# Side-chain replacements in a minibinder against a PilZ domain-containing protein

Target, from Thiotrichales: MKEMRRTERVVPAQQPSGKLVLSVKGQKFDVKSVRDVSPFGIGVCIEHHVVKDEEVRLNYQTEAGNGQVYGVVAWHAPMKSDDDSSAVSLFRIGICLKPENVESNLNFYRLMVE

Starting binder, 92 residues: NFEELVKNLNWMQVVKPHLEEAIKGGMPKKSVDIAVKAMMKIMMKALPKEIKKELIKLNKKELKKLDKEIKKGKGLKAFKKFIKLLEKKMSQ

Modelled complex:
Amino acid sequence: MKEMRRTERVVPAQQPSGKLVLSVKGQKFDVKSVRDVSPFGIGVCIEHHVVKDEEVRLNYQTEAGNGQVYGVVAWHAPMKSDDDSSAVSLFRIGICLKPENVESNLNFYRLMVE
Amino acid sequence: NFEELVKNLNWMQVVKPHLEEAIKGGMPKKSVDIAVKAMMKIMMKALPKEIKKELIKLNKKELKKLDKEIKKGKGLKAFKKFIKLLEKKMSQ
Repeated sequence: MKEMRRTERVVPAQQPSGKLVLSVKGQKFDVKSVRDVSPFGIGVCIEHHVVKDEEVRLNYQTEAGNGQVYGVVAWHAPMKSDDDSSAVSLFRIGICLKPENVESNLNFYRLMVE
Repeated sequence: NFEELVKNLNWMQVVKPHLEEAIKGGMPKKSVDIAVKAMMKIMMKALPKEIKKELIKLNKKELKKLDKEIKKGKGLKAFKKFIKLLEKKMSQ
């Protein structure tokens, strides 16, 4: 992996090819896109509202392997839509990963960026 | 297992700037200490057996000092010292 700049989060060049699912309060939601990723946090877009401090789980399944991480919602915001397609609202979600699970977090990060 | 060692060291050099950014973004000090302790354990586990034994034998006092620094809430400082220790050993 090429060396990254010290102060910038990794923005994937392409969306991850695996299946990424967010679980909150026993409900599962497909992650529509990944905005950024690091071993300590991940930014995602989902079609469901969440609130700050909600505990979440992320599951990522690929042919190369699977990863599961736990975190809490650090921030959220609605996404602006310029289209008149108002059937579903998108939300940007910033998730802070639980630090005690560093090995799982690193494995998850590796799967997402490699 | 030279390739695995090089890969793990590269991961830690990638992780270091992300940890620094997370701290600037408000990562709690206790969470930093937990993350550093877990990362140091992973890196030691990934070392070849003979290198791990030699590192521990030659650097017993310094490694104990890093554990004390983590317990005192100086996790990032301890992590930076640990990385330098590994880099020095790998350059020999």

In the starting model, binder helix 1 lay against target Ser38, Pro39, Phe40, Tyr109 and Arg110, while helix 2 covered target Pro99, Glu100, Val102 and Glu103. All structures, and the effects of every sequence change, were inferred by computation rather than measured. Each variant was compared with the template, the best design up to that point.

## p.His18Trp/p.Leu19Glu/p.Ala22Phe

The modelled interface deteriorated sharply, and the replacements were dropped. All three original helix 1 residues had touched target Phe40, and His18 had hydrogen-bonded to target Tyr109. The variant could not be placed reliably, so added bulk and a charge beside Phe40 were only possible causes.

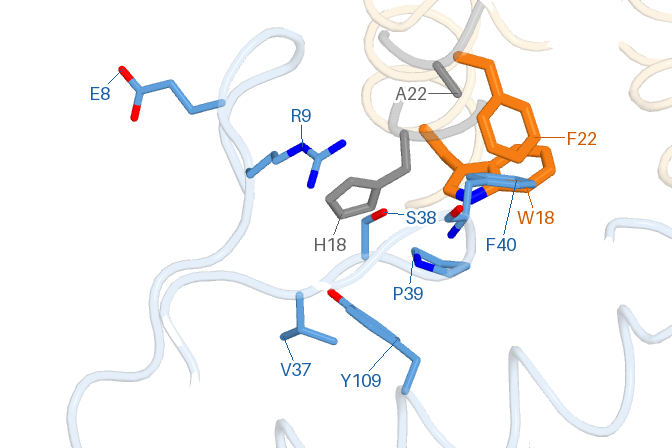
Overlaid p.His18Trp/p.Ala22Phe near target Pro39, Phe40 and Tyr109, with old side chains gray, new ones orange and target residues blue. Each close-up shows one of several predicted models, with close polar atoms joined by dashes; the discussion ignores those that don't recur across predictions.

## p.Ser31Trp

This variant was predicted to bind far more tightly and became the template. In helix 2, Ser31 had touched only target Pro99, whereas tryptophan also reached target Val72, Cys96, Leu97 and Lys98. Its broad ring probably buried a largely nonpolar patch that serine had left uncovered.

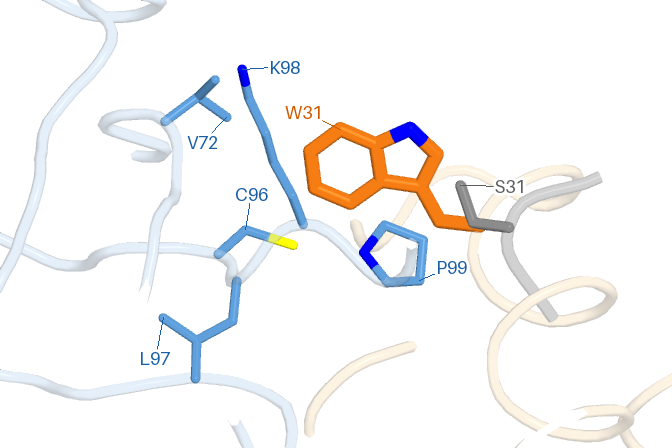
p.Ser31Trp with target Val72 and Cys96 through Pro99.

## p.Trp11Leu/p.Val15Ser/p.Glu21Asp

The modelled interface improved, and all three helix 1 replacements were kept. Leu11 retained target Leu106 and exchanged target Arg110 for Tyr109, a plausible partner for an aliphatic side chain. Ser15 still touched target Phe40, Asp21 made no lasting contact, and binder His18 lost its bond to Tyr109. No single replacement could be credited.

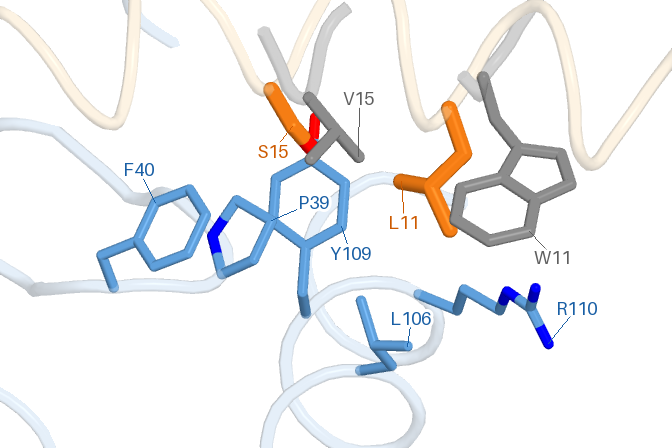
p.Trp11Leu/p.Val15Ser with target Phe40, Leu106, Tyr109 and Arg110.

## p.Ile42Arg

Arginine proved strongly unfavorable in the calculation and was discarded. In helix 2, Ile42 had rested against target Val102, Glu103 and Leu106. Arg42 formed a salt bridge with Glu103 but lost Val102, suggesting that nonpolar packing was worth more here than an ion pair.

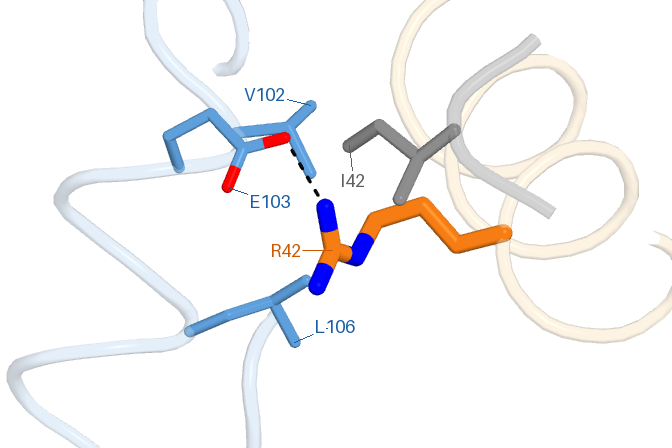
p.Ile42Arg with target Val102, Glu103 and Leu106.

## p.Asn10Glu/p.Met12Ala

The pair outperformed the template in silico and was carried forward. Neither helix 1 position held a persistent target contact, before or after. The binder shifted, bringing its Leu11 onto target Pro39 and its Val14 onto target Ser38 and Tyr109, while other contacts lapsed. The benefit was presumably indirect.

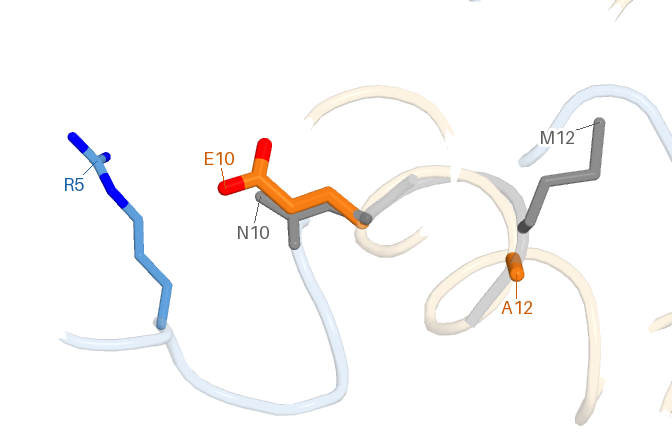
Overlaid p.Asn10Glu/p.Met12Ala near target Arg5.

## p.Gln13Asn/p.Asp21Ser/p.Ala35Phe

Weaker binding was predicted, so the template stood. In helix 2, Phe35 added target Pro99 and Val102 to alanine's contact with Phe40. Position 13 stayed off the interface, and Ser21 lost marginal contacts around target Trp75. The binder moved and its His18 lost a hydrogen bond to target Asp36, which may have outweighed the extra packing.

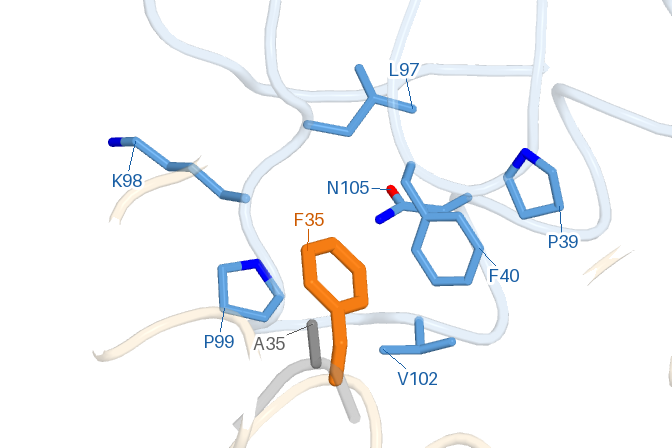
p.Ala35Phe with target Phe40, Pro99 and Val102.

## p.Ser15Val/p.His18Phe/p.Asp21Ile

This combination underperformed badly in silico and was set aside. In the template, binder His18 hydrogen-bonded to target Asp36, Ser38 and the Gly41 backbone. Phenylalanine cannot make those bonds, and it lay against target Ser38, Pro39, Phe40 and Tyr109 in a shifted pose. Val15 kept target Phe40, and Ile21 had no stable partner. The lost bonds were a likely, though not isolated, cause.

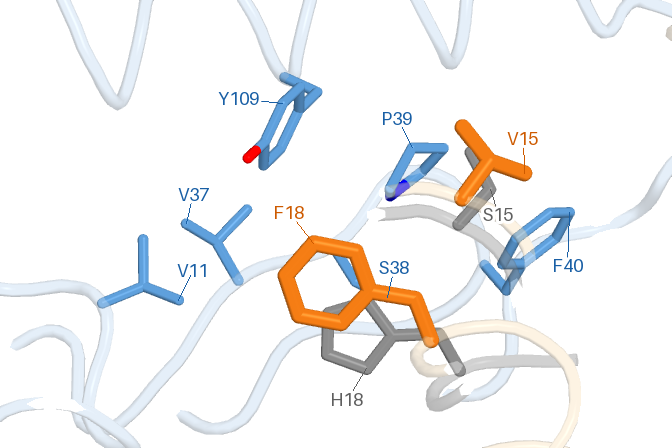
Overlaid p.Ser15Val/p.His18Phe with target Ser38, Pro39, Phe40 and Tyr109.

## p.Gln13His/p.Leu19Lys

Predicted binding became much weaker, and neither replacement was retained. No dependable binding geometry emerged. Binder Gln13 had been off the interface, whereas Leu19 had leaned on target Phe40. Both charged residues tried at position 19 thus accompanied an uncertain pose, although neither was tested alone.

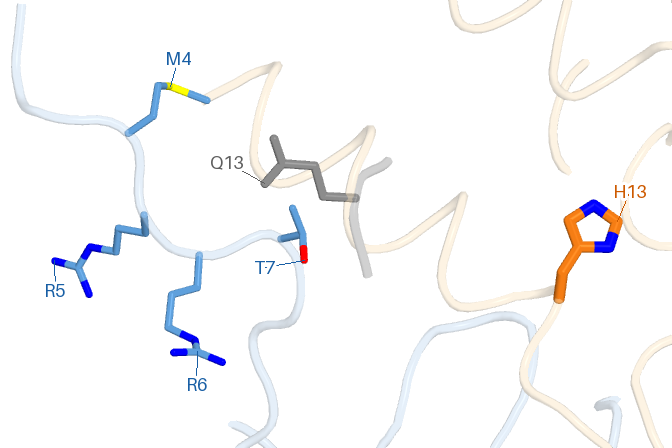
Overlaid p.Gln13His near target Met4 through Thr7.

## p.His18Phe/p.Ala35Phe

The two phenylalanines were computed to be highly unfavorable and were rejected. Phe35 again reached target Pro99 and Val102, and Phe18 gave up histidine's hydrogen bonds for packing that included target Arg9 and Tyr109. The binder shifted, pulling its Leu11 off target Pro39 and Tyr109. New aromatic contacts apparently could not make up for the lost polar anchor.

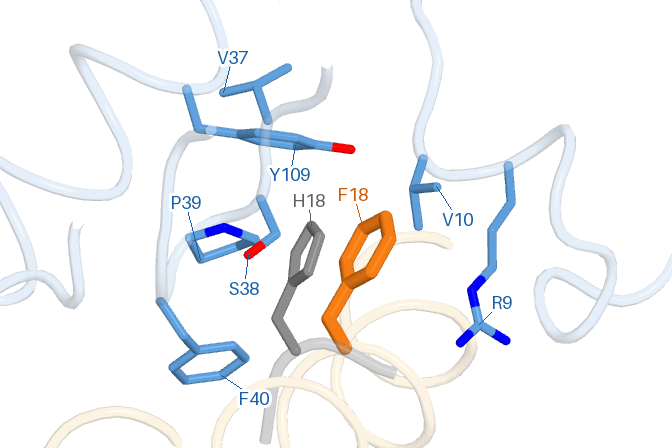
Overlaid p.His18Phe with target Arg9, Ser38, Phe40 and Tyr109.

## p.Trp31Leu

With leucine, the modelled interface deteriorated greatly, and tryptophan stayed. Of the target patch beneath Trp31, Leu31 touched only Pro99. Binder Met27 also lost target Val72 and Ala74, hinting that the large ring supported neighboring contacts.

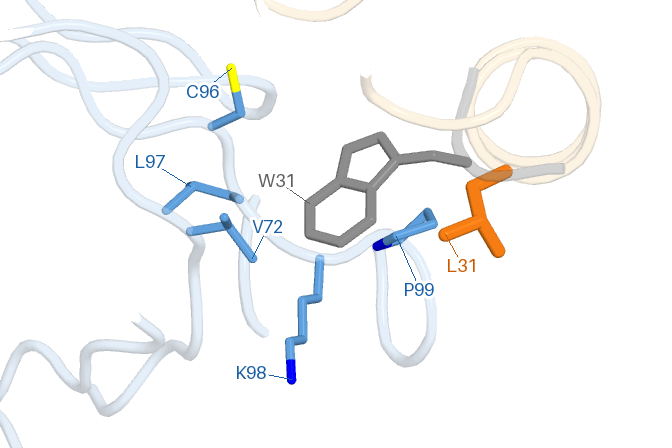
p.Trp31Leu with target Val72 and Cys96 through Pro99.

## p.Trp31Met

Methionine underperformed by a wide margin in silico and was not adopted. It too reached only target Pro99, and binder Met27 suffered the same losses. A hydrophobic side chain, even a long and flexible one, seemed insufficient without tryptophan's broad face.

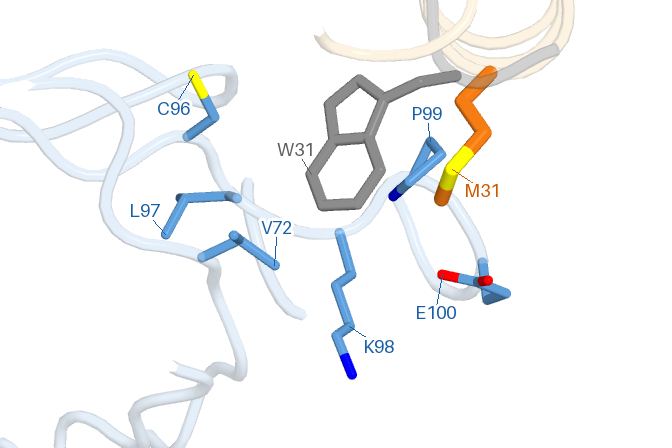
p.Trp31Met with target Val72 and Cys96 through Glu100.

## p.Val14Leu/p.Gly25Ala

Far weaker binding was predicted for this pair, which was abandoned. In helix 1, Leu14 kept target Tyr109 but traded target Ser38 for Val10. Ala25 preserved the backbone hydrogen bond to target Lys52 and touched target Ala74, which binder Met27 lost. Either enlargement might have disturbed a close fit.

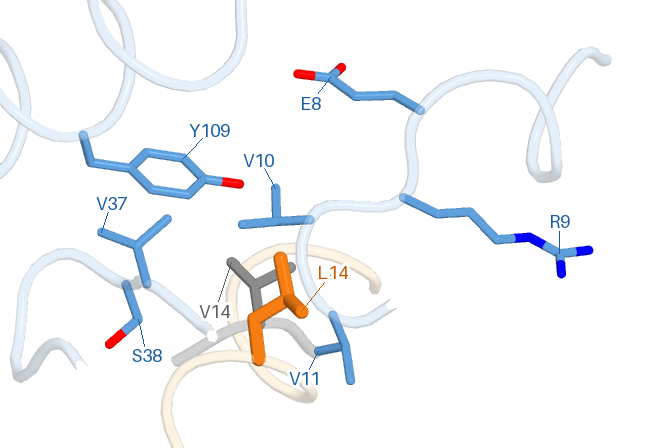
p.Val14Leu with target Val10, Ser38 and Tyr109.

## p.Ile34Gly

The computed effect was severely unfavorable, so isoleucine remained. Glycine removed this helix 2 contact with target Pro99, and binder Met27 lost target Ala74. Glycine's poor helix propensity may have added to the cost.

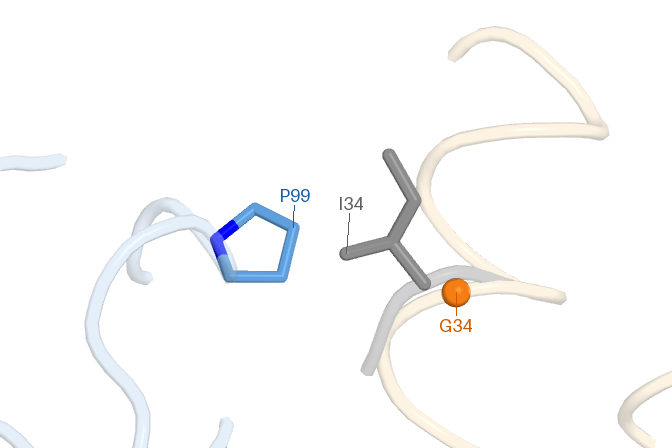
p.Ile34Gly with target Pro99.

## p.Ser15His

The modelled interface deteriorated markedly, leaving the template unchanged. His15 added target Pro39 to serine's contact with Phe40, but the binder shifted and its Val14 lost target Ser38 and Tyr109. The ring was probably too large to let helix 1 sit as before.

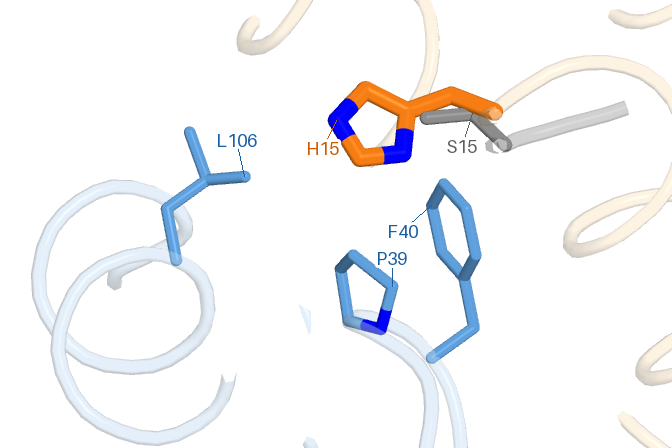
Overlaid p.Ser15His with target Pro39, Phe40 and Leu106.

## p.Ser15Ala/p.Asp21Asn/p.Met90Arg

In silico, this variant fell far below the template and was discarded. Ala15 still touched target Phe40, Asn21 only grazed target Glu8, and position 90 in helix 4 stayed off the interface. Binder His18 nevertheless lost its hydrogen bonds to target Asp36 and Ser38. That loss may explain the outcome, but it could not be traced to one replacement.

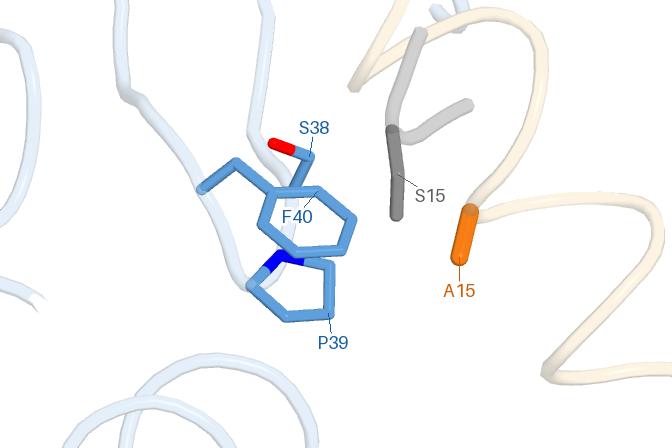
p.Ser15Ala with target Ser38, Pro39 and Phe40.

## p.Met27Ala/p.Ile34Val

These replacements were predicted to weaken binding greatly and were not kept. From a binder loop, Met27 had covered target Val72, Ala74 and Cys96, while alanine scarcely reached Cys96. Val34 retained target Pro99, but binder Trp31 lost target Leu97. Together, the shorter side chains probably left the patch underfilled.

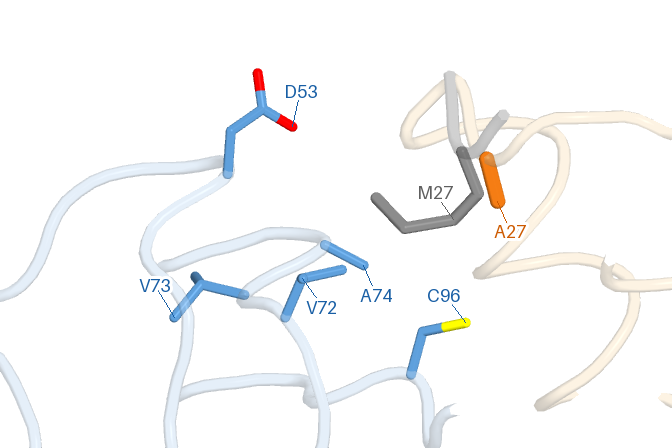
p.Met27Ala with target Val72, Ala74 and Cys96.

## p.Glu10Ser

Serine was computed to be very unfavorable, and glutamate was retained. Neither residue held a lasting target contact, yet binder Val14 lost target Ser38 and Tyr109. Local contacts did not explain the result, though helix stability or long-range electrostatics might have contributed.

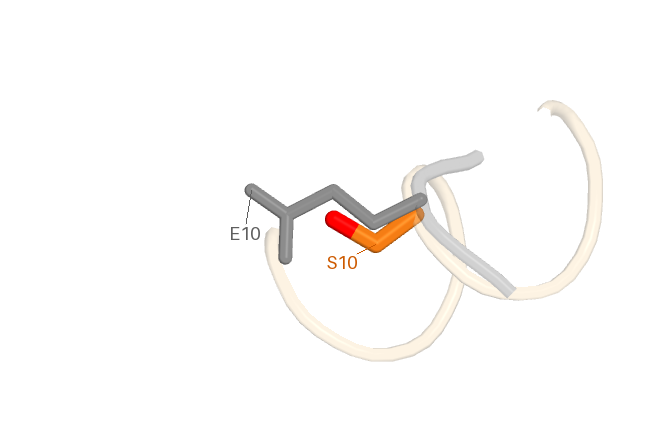
Overlaid p.Glu10Ser, with no target residue near enough to draw.

## p.Ala35Ile

The variant underperformed heavily in silico, so alanine was kept. Ile35 added target Pro99 to the existing Phe40 contact, but binder Val14 lost target Ser38 and binder Met27 lost target Val72. As with phenylalanine, extra bulk here may have unseated other parts of the interface.

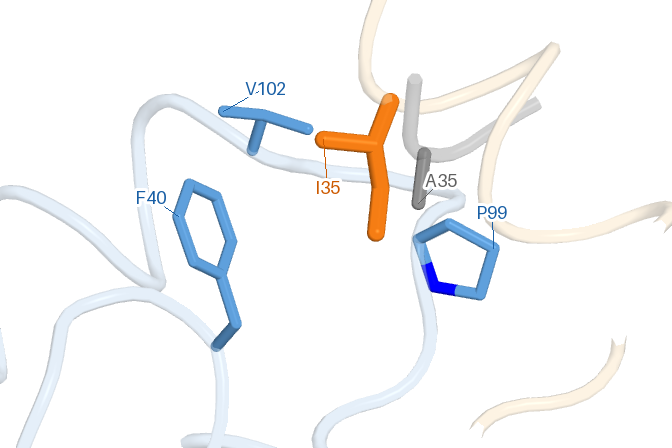
p.Ala35Ile with target Phe40, Pro99 and Val102.

## The final design

The best design carried p.Asn10Glu/p.Trp11Leu/p.Met12Ala/p.Val15Ser/p.Glu21Asp/p.Ser31Trp. It had a confidently modelled interface and was predicted to bind far more tightly than the starting binder.

Final binder: NFEELVKNLELAQVSKPHLEDAIKGGMPKKWVDIAVKAMMKIMMKALPKEIKKELIKLNKKELKKLDKEIKKGKGLKAFKKFIKLLEKKMSQ

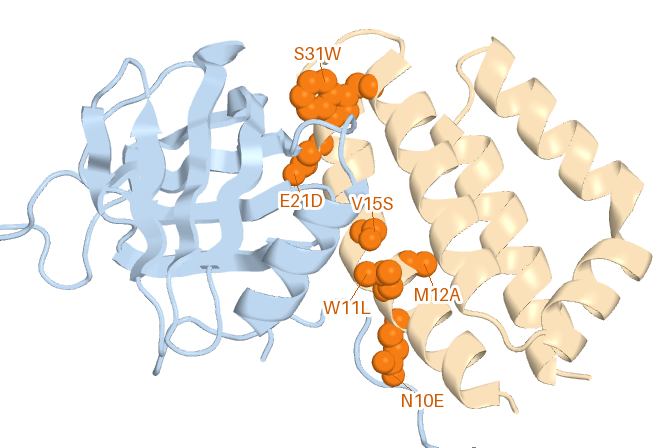
The final complex, with the target pale blue, the binder pale orange and side chains that differ from the start as orange spheres.

## What the predictions favored

The clearest preference was for tryptophan at binder position 31, spanning target Val72 and Cys96 through Pro99. It was flanked by binder Met27 on target Val72, Ala74 and Cys96, and by binder Ile34 on target Pro99. Every variant that shrank this cluster was computed to be much less favorable.

Around target Phe40, the models favored small residues at binder positions 15 (serine) and 35 (alanine), with nonpolar Leu19 and Met39 alongside. Binder His18 supplied hydrogen bonds to target Asp36, Ser38 and Gly41, although it was never replaced alone. Aliphatic side chains completed the interface, with binder Leu11 and Val14 on target Tyr109, Ala38 on target Val102, and Ile42 on target Val102 and Leu106. Binder Gly25 added a backbone hydrogen bond to target Lys52, and Glu10 was preferred to serine despite making no steady contact.

The predictions argued against added bulk at binder positions 15 and 35, arginine at 42 and, less conclusively, charge at 19 or phenylalanine or tryptophan at 18. Extra contacts at one position often came with the loss of established ones elsewhere.